# Designing a nanobody against a Rhodospirillales zinc finger/thioredoxin putative domain protein

The nanobody covers a largely hydrophobic surface of its target, a zinc finger/thioredoxin putative domain-containing protein from Rhodospirillales. This surface combines a greasy loop, parts of neighboring strands and a few polar side chains. All structures and binding effects described here come from computation, with nothing measured.

Target sequence: MAMLVLSVVEEADVNGREILSTGISMVGLGGDDVVCGRCGREMMSQVPIRTMQATLLYRCEGCGALNEVPPDAES

Starting nanobody: QVQLVESGGGLVQAGGSLRLSCAASGLTLRGSTLGWFRQAPGKEREFVAAIYAGGLIFYADSVKGRFTISRDNSKNTQYLQMNSLKPEDTAVYYCAARDVSGYSSKDSPVYWGQGTQVTVSS

Numbering runs sequentially along each chain, without an antibody numbering scheme. Target residues are always labelled as such, and all others belong to the nanobody.

At the start, CDR1 and CDR3 meet the target's V27–L29 loop, CDR2 lies against target L20, M26 and M52, and the framework covers target P48 and Q53. Each candidate is compared with the parent sequence, meaning the best design so far.

## CDR1 and the CDR2 aromatics

What does L34T do to a CDR1 leucine that only grazes target L29?

Result: Predicted binding is essentially unchanged, and the parent sequence stays. Threonine makes the same glancing contact, suggesting that leucine's bulk adds little here.

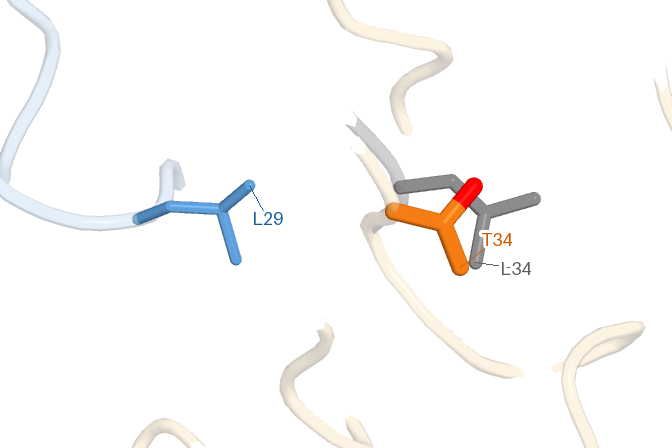
L34T beside target L29, with the old side chain gray, the new one orange and target residues blue, as in all close-ups. In every panel, a dashed line is a polar contact in that particular model; a bond that most other predictions lack is treated as absent in the text.

What happens with Y52M, F58Y and R98T together? Y52 lies against target M26, V27, G28 and V47, and F58 against target L20, M26, M52 and L56. R98 hydrogen-bonds to target Q46 and the target G28 backbone.

Result: Predicted affinity is much lower, and no reliable binding pose emerges. Losing an aromatic ring and arginine's hydrogen bonds could both matter, but the three mutations cannot be separated.

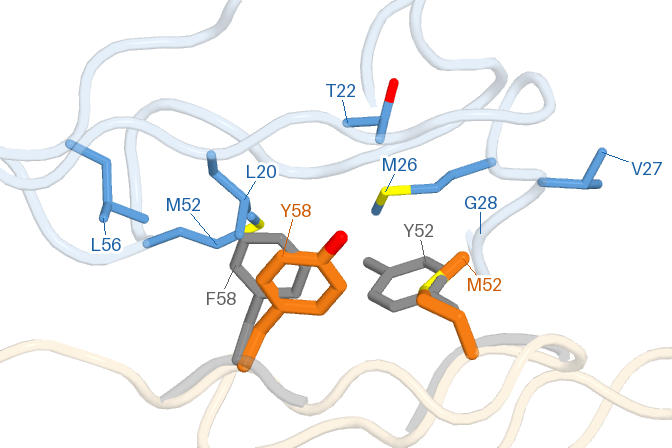
F58Y and Y52M laid onto the earlier design's pose, near target L20, M26, V27 and M52.

How do the same two aromatic positions respond to Y52F and F58V, combined with R30S at a position that has no lasting target contact?

Result: Predicted binding is improved, and this candidate becomes the parent sequence. F52 keeps all of tyrosine's packing partners, so the hydroxyl appears dispensable. V58 retains only target M52, while the nanobody's L56 shifts from target T22 to target M26. A smaller residue at 58 may let CDR2 settle differently, though no single mutation can be credited.

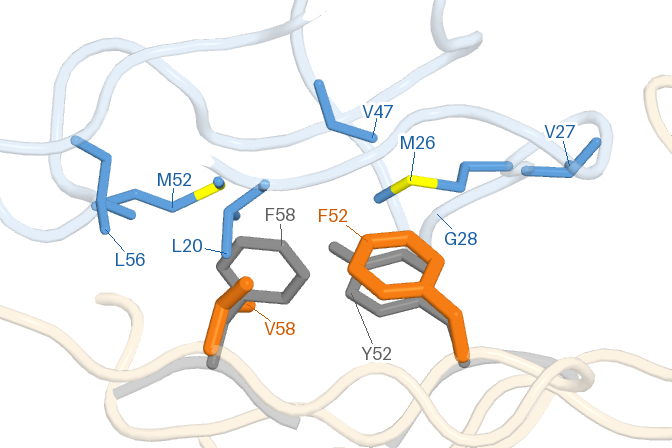
Y52F and F58V among target L20, M26, V27, V47 and M52.

## The target's V27–L29 loop and its surroundings

What comes of L34A, G54L and S105T? L34 brushes target L29, S105 brushes target V27, and G54 makes no consistent contact.

Result: The candidate performs about as well as the parent sequence in silico and is not kept. A34 and T105 remain marginal, L54 just reaches target S25, and D61 gains a backbone hydrogen bond with target T51. The mutated side chains probably engage too little to matter.

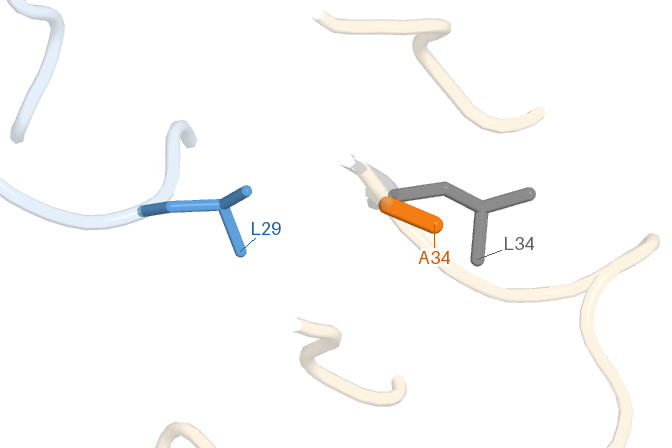
L34A next to target L29.

How does the loop receive T33N and S105D? T33 hydrogen-bonds to the target V27 backbone and rests against target G28 and L29, whereas S105 hardly reaches target V27.

Result: Predicted binding is weaker. N33 keeps the hydrogen bond but loses the packing. D105 now presses on target V27, while F52 and V100 lose that valine and K106 loses target S45. Polar groups may be displacing better-suited nonpolar contacts.

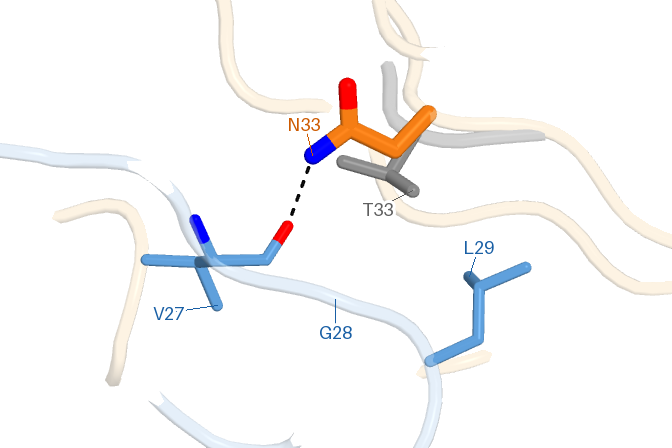
T33N beside target V27, G28 and L29.

What if that same threonine becomes glutamate, T33E, while the non-contacting G54 changes through G54Q?

Result: This pair underperforms in silico. E33 lies against target V27 and L29 without the hydrogen bond, and Q54 only skims target T22 and M26. A likely cost is that glutamate, normally charged, cannot donate a side-chain hydrogen bond as threonine does.

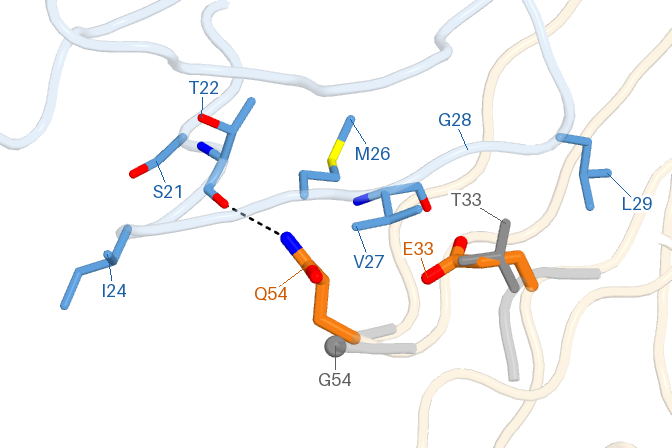
T33E and G54Q with target T22, M26, V27, G28 and L29.

How does CDR3 respond to R98M, V100L and K106R? In the parent sequence, R98 makes its two hydrogen bonds and, like V100, packs against target V27. K106 forms a salt bridge with target E42, touches target S45 and makes a backbone hydrogen bond to target Q46.

Result: Predicted binding is sharply reduced, with no dependable pose. Methionine cannot reproduce arginine's hydrogen bonding, which is one plausible cause among the three changes.

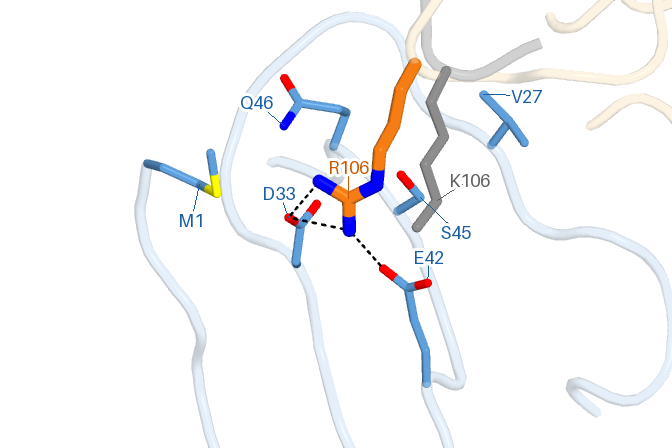
K106R near target V27, E42, S45 and Q46.

What is the effect of T33Y, V58I and V110L? T33 holds the target's V27–L29 loop, V58 contacts target M52, and V110 contacts target L29.

Result: Predicted affinity falls steeply, and the complex cannot be modelled with confidence. All three replacements are larger, so crowding is a possible explanation.

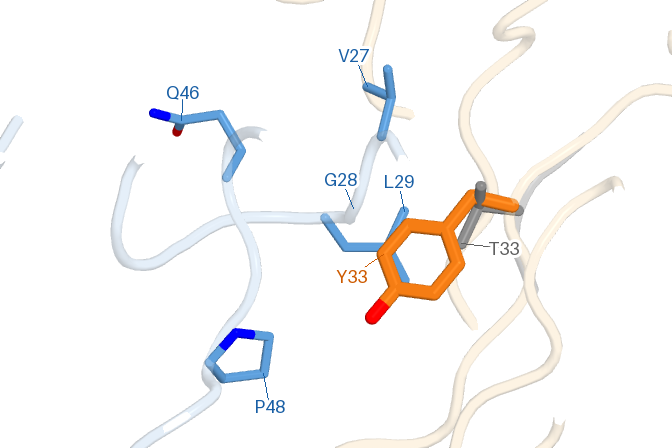
T33Y with target V27, G28, L29 and P48.

What about G35K with Y59F? G35 sits at the edge of contact with target L29, and Y59 shares a backbone-to-backbone hydrogen bond with target Q53.

Result: Predicted binding is far weaker, and the pose is uncertain. A long, charged lysine may fit poorly where glycine leaves space beside a leucine, although the lost tyrosine hydroxyl could also contribute.

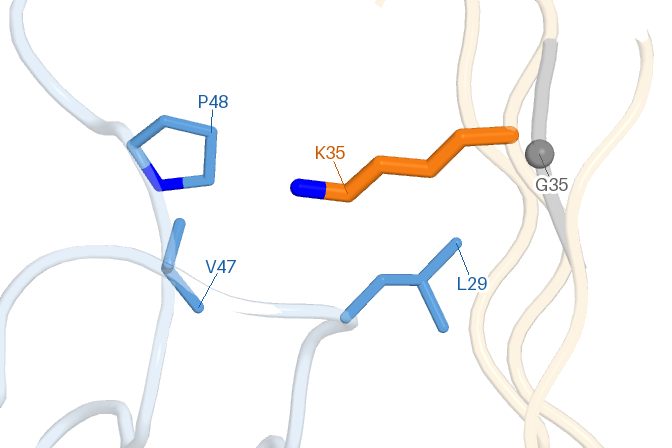
G35K near target L29, V47 and P48.

## CDR2 and the residues around target L29

Where do L56D and V58F lead? The nanobody's L56 packs against target L20 and M26, and V58 against target M52.

Result: Predicted binding is reduced. F58 recovers its original four partners, while D56 only grazes target L20, S21 and M26. The ring may keep residue 56 from settling against the target, and more contacts at 58 do not ensure a better prediction.

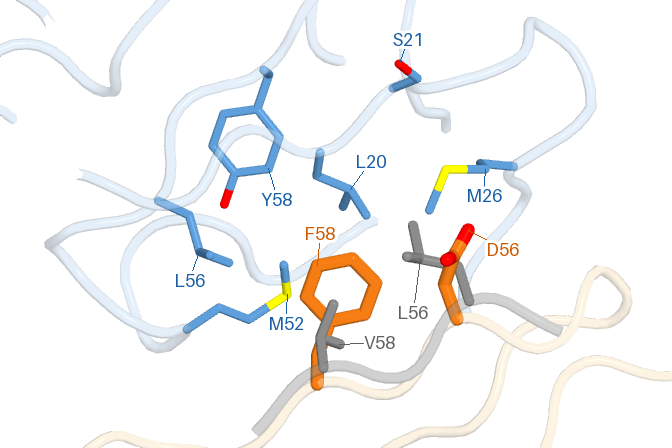
V58F and L56D near target L20, S21, M26, M52 and L56.

What follows from three aromatic mutations, G35F, V100W and V110Y? G35 skims target L29, V110 packs against it, and V100 packs against target V27.

Result: The candidate underperforms badly in silico and yields no trustworthy pose. The rings may simply be too large for the space around the loop.

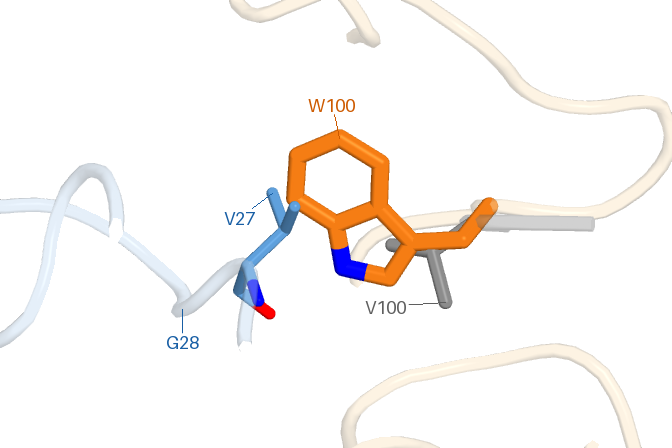
V100W laid onto the earlier design's pose, beside target V27 and G28.

What does Y59T do alone, at a residue that bonds to target Q53 through its backbone?

Result: Predicted affinity is lower. The backbone hydrogen bond survives, so the contacts do not explain the loss. Tyrosine may help support the nanobody's own structure here.

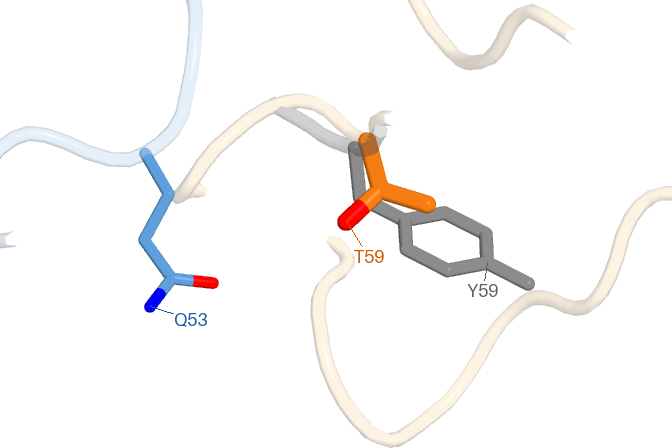
Y59T beside target Q53.

How does L34T fare together with L56D? L34 lightly touches target L29, and the nanobody's L56 lies against target L20 and M26.

Result: The pair outperforms the parent sequence in silico and is carried forward. T34 stays marginal, while D56 keeps both of leucine's partners. D61 gains a backbone hydrogen bond with target T51, and F52 loses target G28.

The contacts offer no clear cause, since that D61 bond appears earlier without benefit. Aspartate packs more closely here than when paired with F58, suggesting that its fit depends on its neighbors, but it is never tested alone.

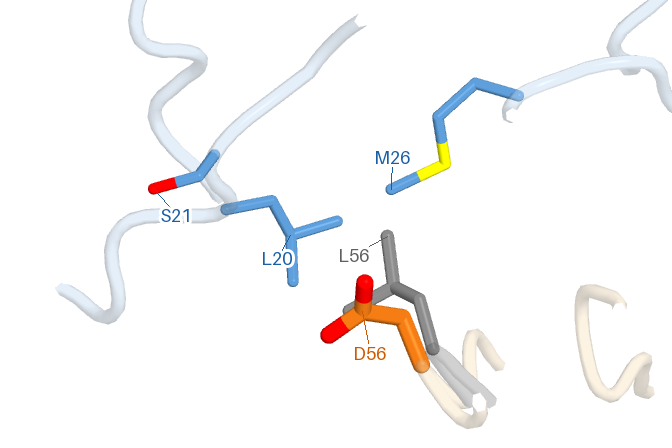
L56D with target L20, S21 and M26.

What does T33Y do by itself, replacing the threonine that hydrogen-bonds to the target V27 backbone and packs against target G28 and L29?

Result: Predicted binding is greatly reduced. Y33 touches all three loop residues but lacks the hydrogen bond. F52 also loses target V27, and K106 loses its bond to target Q46. Together with the asparagine and glutamate candidates, this suggests that the site needs compact packing and a hydrogen bond at once.

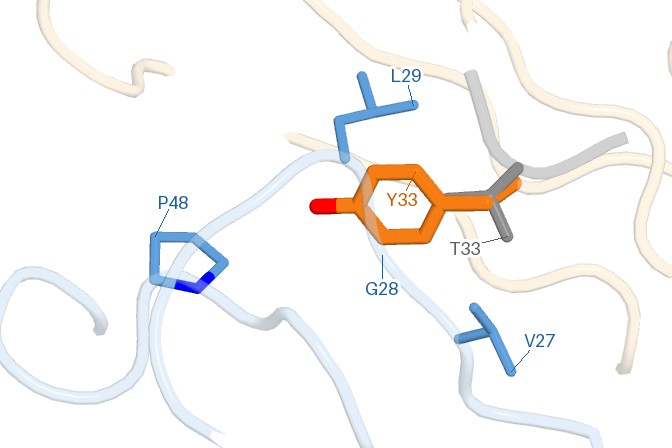
T33Y against target V27, G28 and L29, with target P48 also shown.

## CDR3 and the residues near it

What happens when G35K, A50V and K106R are combined? G35 and A50 both skim target L29, while K106 engages target E42, S45 and Q46.

Result: Predicted binding is much weaker. R106 keeps the salt bridge and backbone bond, trading target S45 for target V27. K35 presses on target L29, and V50 has no stable contact. F37 loses target L29, T33 loses target G28, and D61 loses its bond to target T51, despite gains that include a salt bridge from K64 to target E18. Lysine may be intruding on the hydrophobic packing around target L29.

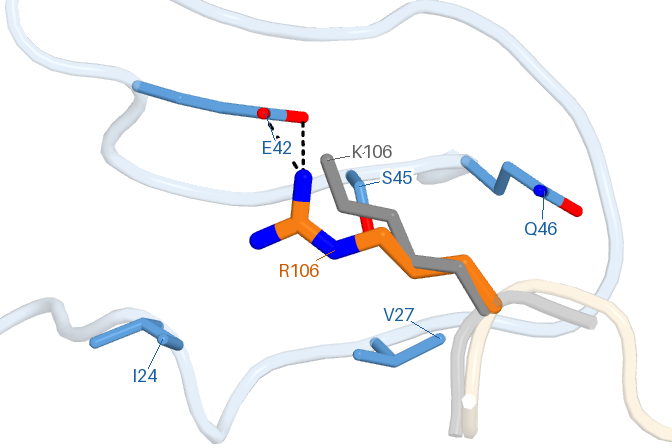
K106R with target V27, E42, S45 and Q46.

What is the outcome of A50P, Y59F and R98N? A50 borders target L29, Y59 bonds to the target Q53 backbone, and R98 engages target V27, G28 and Q46.

Result: Predicted affinity drops heavily, leaving no credible pose. Asparagine is probably too short to replace arginine's bonds, and proline could distort the nanobody's strand.

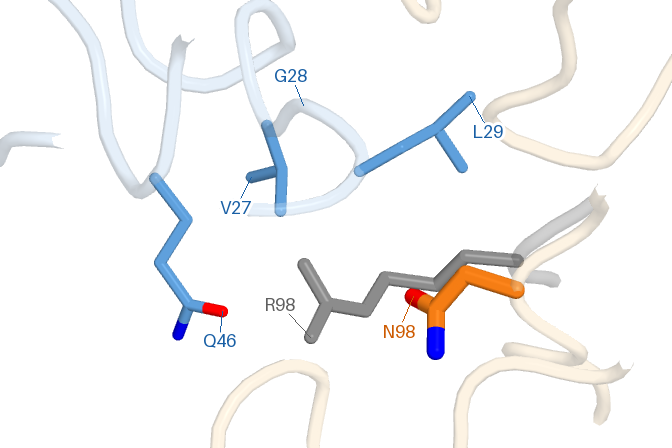
R98N laid onto the earlier design's pose, near target V27, G28, L29 and Q46.

What does S104N change, at a CDR3 position with no persistent target contact?

Result: Predicted binding is stronger, and the mutation joins the parent sequence. N104 makes no steady contact either, though the distant K64 gains a salt bridge with target E18. An indirect effect on CDR3 shape is possible, but the contacts do not establish a mechanism.

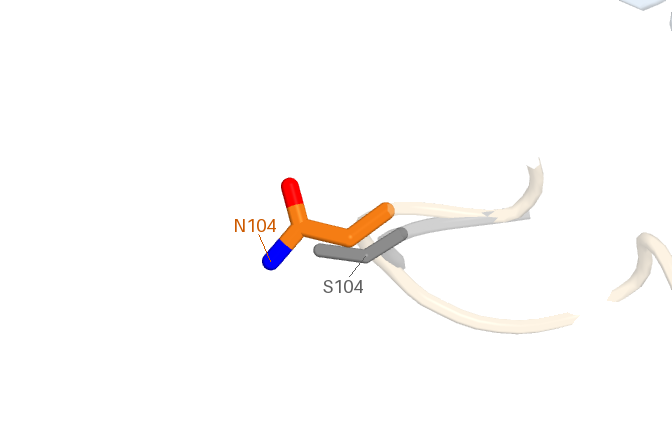
S104N, with no target residue close enough to be drawn.

How do F52A and R98I affect the interface? F52 packs against target M26, V27 and V47, and R98 packs against target V27 while bonding to target G28 and Q46.

Result: The candidate falls far short of the parent sequence in silico, with no convincing pose. Alanine removes a broad packing surface and isoleucine cannot form arginine's hydrogen bonds, so either could be responsible.

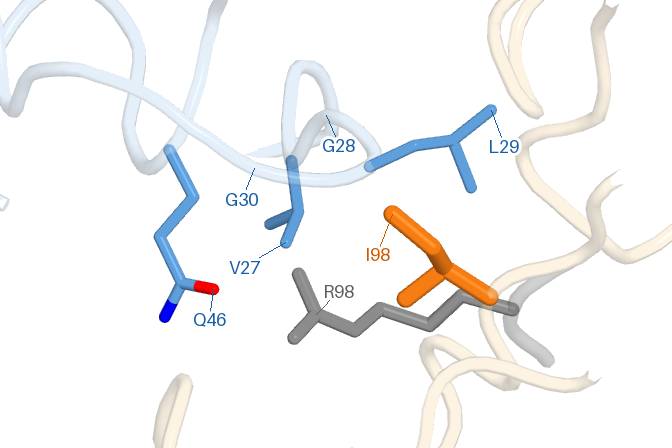
R98I near target V27, G28, L29 and Q46.

## The complete interface

The best design carries R30S, L34T, Y52F, L56D, F58V and S104N. Its predicted binding is much stronger than that of the starting nanobody, and its interface is modelled with confidence.

Final sequence: QVQLVESGGGLVQAGGSLRLSCAASGLTLSGSTTGWFRQAPGKEREFVAAIFAGGDIVYADSVKGRFTISRDNSKNTQYLQMNSLKPEDTAVYYCAARDVSGYNSKDSPVYWGQGTQVTVSS

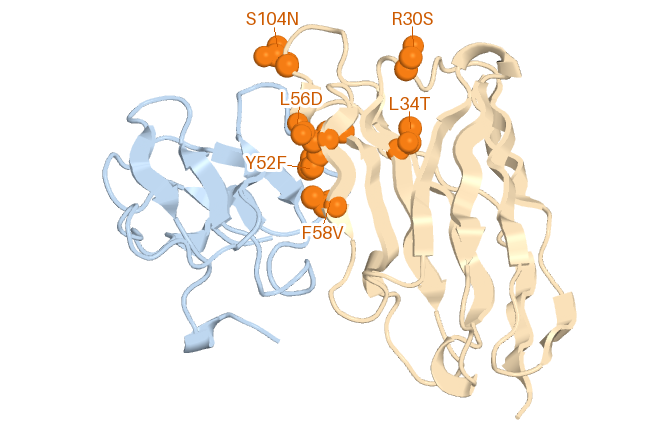
The final complex, with the target pale blue, the nanobody pale orange and side chains that differ from the start as orange spheres.

The predictions favor a close fit around the target's V27–L29 loop. Position 33 is best served by threonine, which is compact and can hydrogen-bond to the backbone. F52 and V100 cover target V27, while F37 and V110 cover target L29. R98 adds hydrogen bonds to target G28 and Q46. Every candidate replacing it loses a reliable pose, although each carries other mutations too.

Beside the loop, the favored arrangement has F47 against target P48 and M52, and a small hydrophobic valine at 58 accompanied by D56. Tyrosine is preferred to threonine at 59. Y59 and D61 make backbone bonds with target Q53 and T51, and lysines 64 and 106 pair with target E18 and E42. Asparagine is favored over serine at 104 despite making no steady contact.

The predictions argue most directly against tyrosine at 33. With less certainty, because the mutations come in groups, they also discourage asparagine or glutamate there, large side chains at 35, bulkier residues at 100 and 110, and removal of the ring at 52.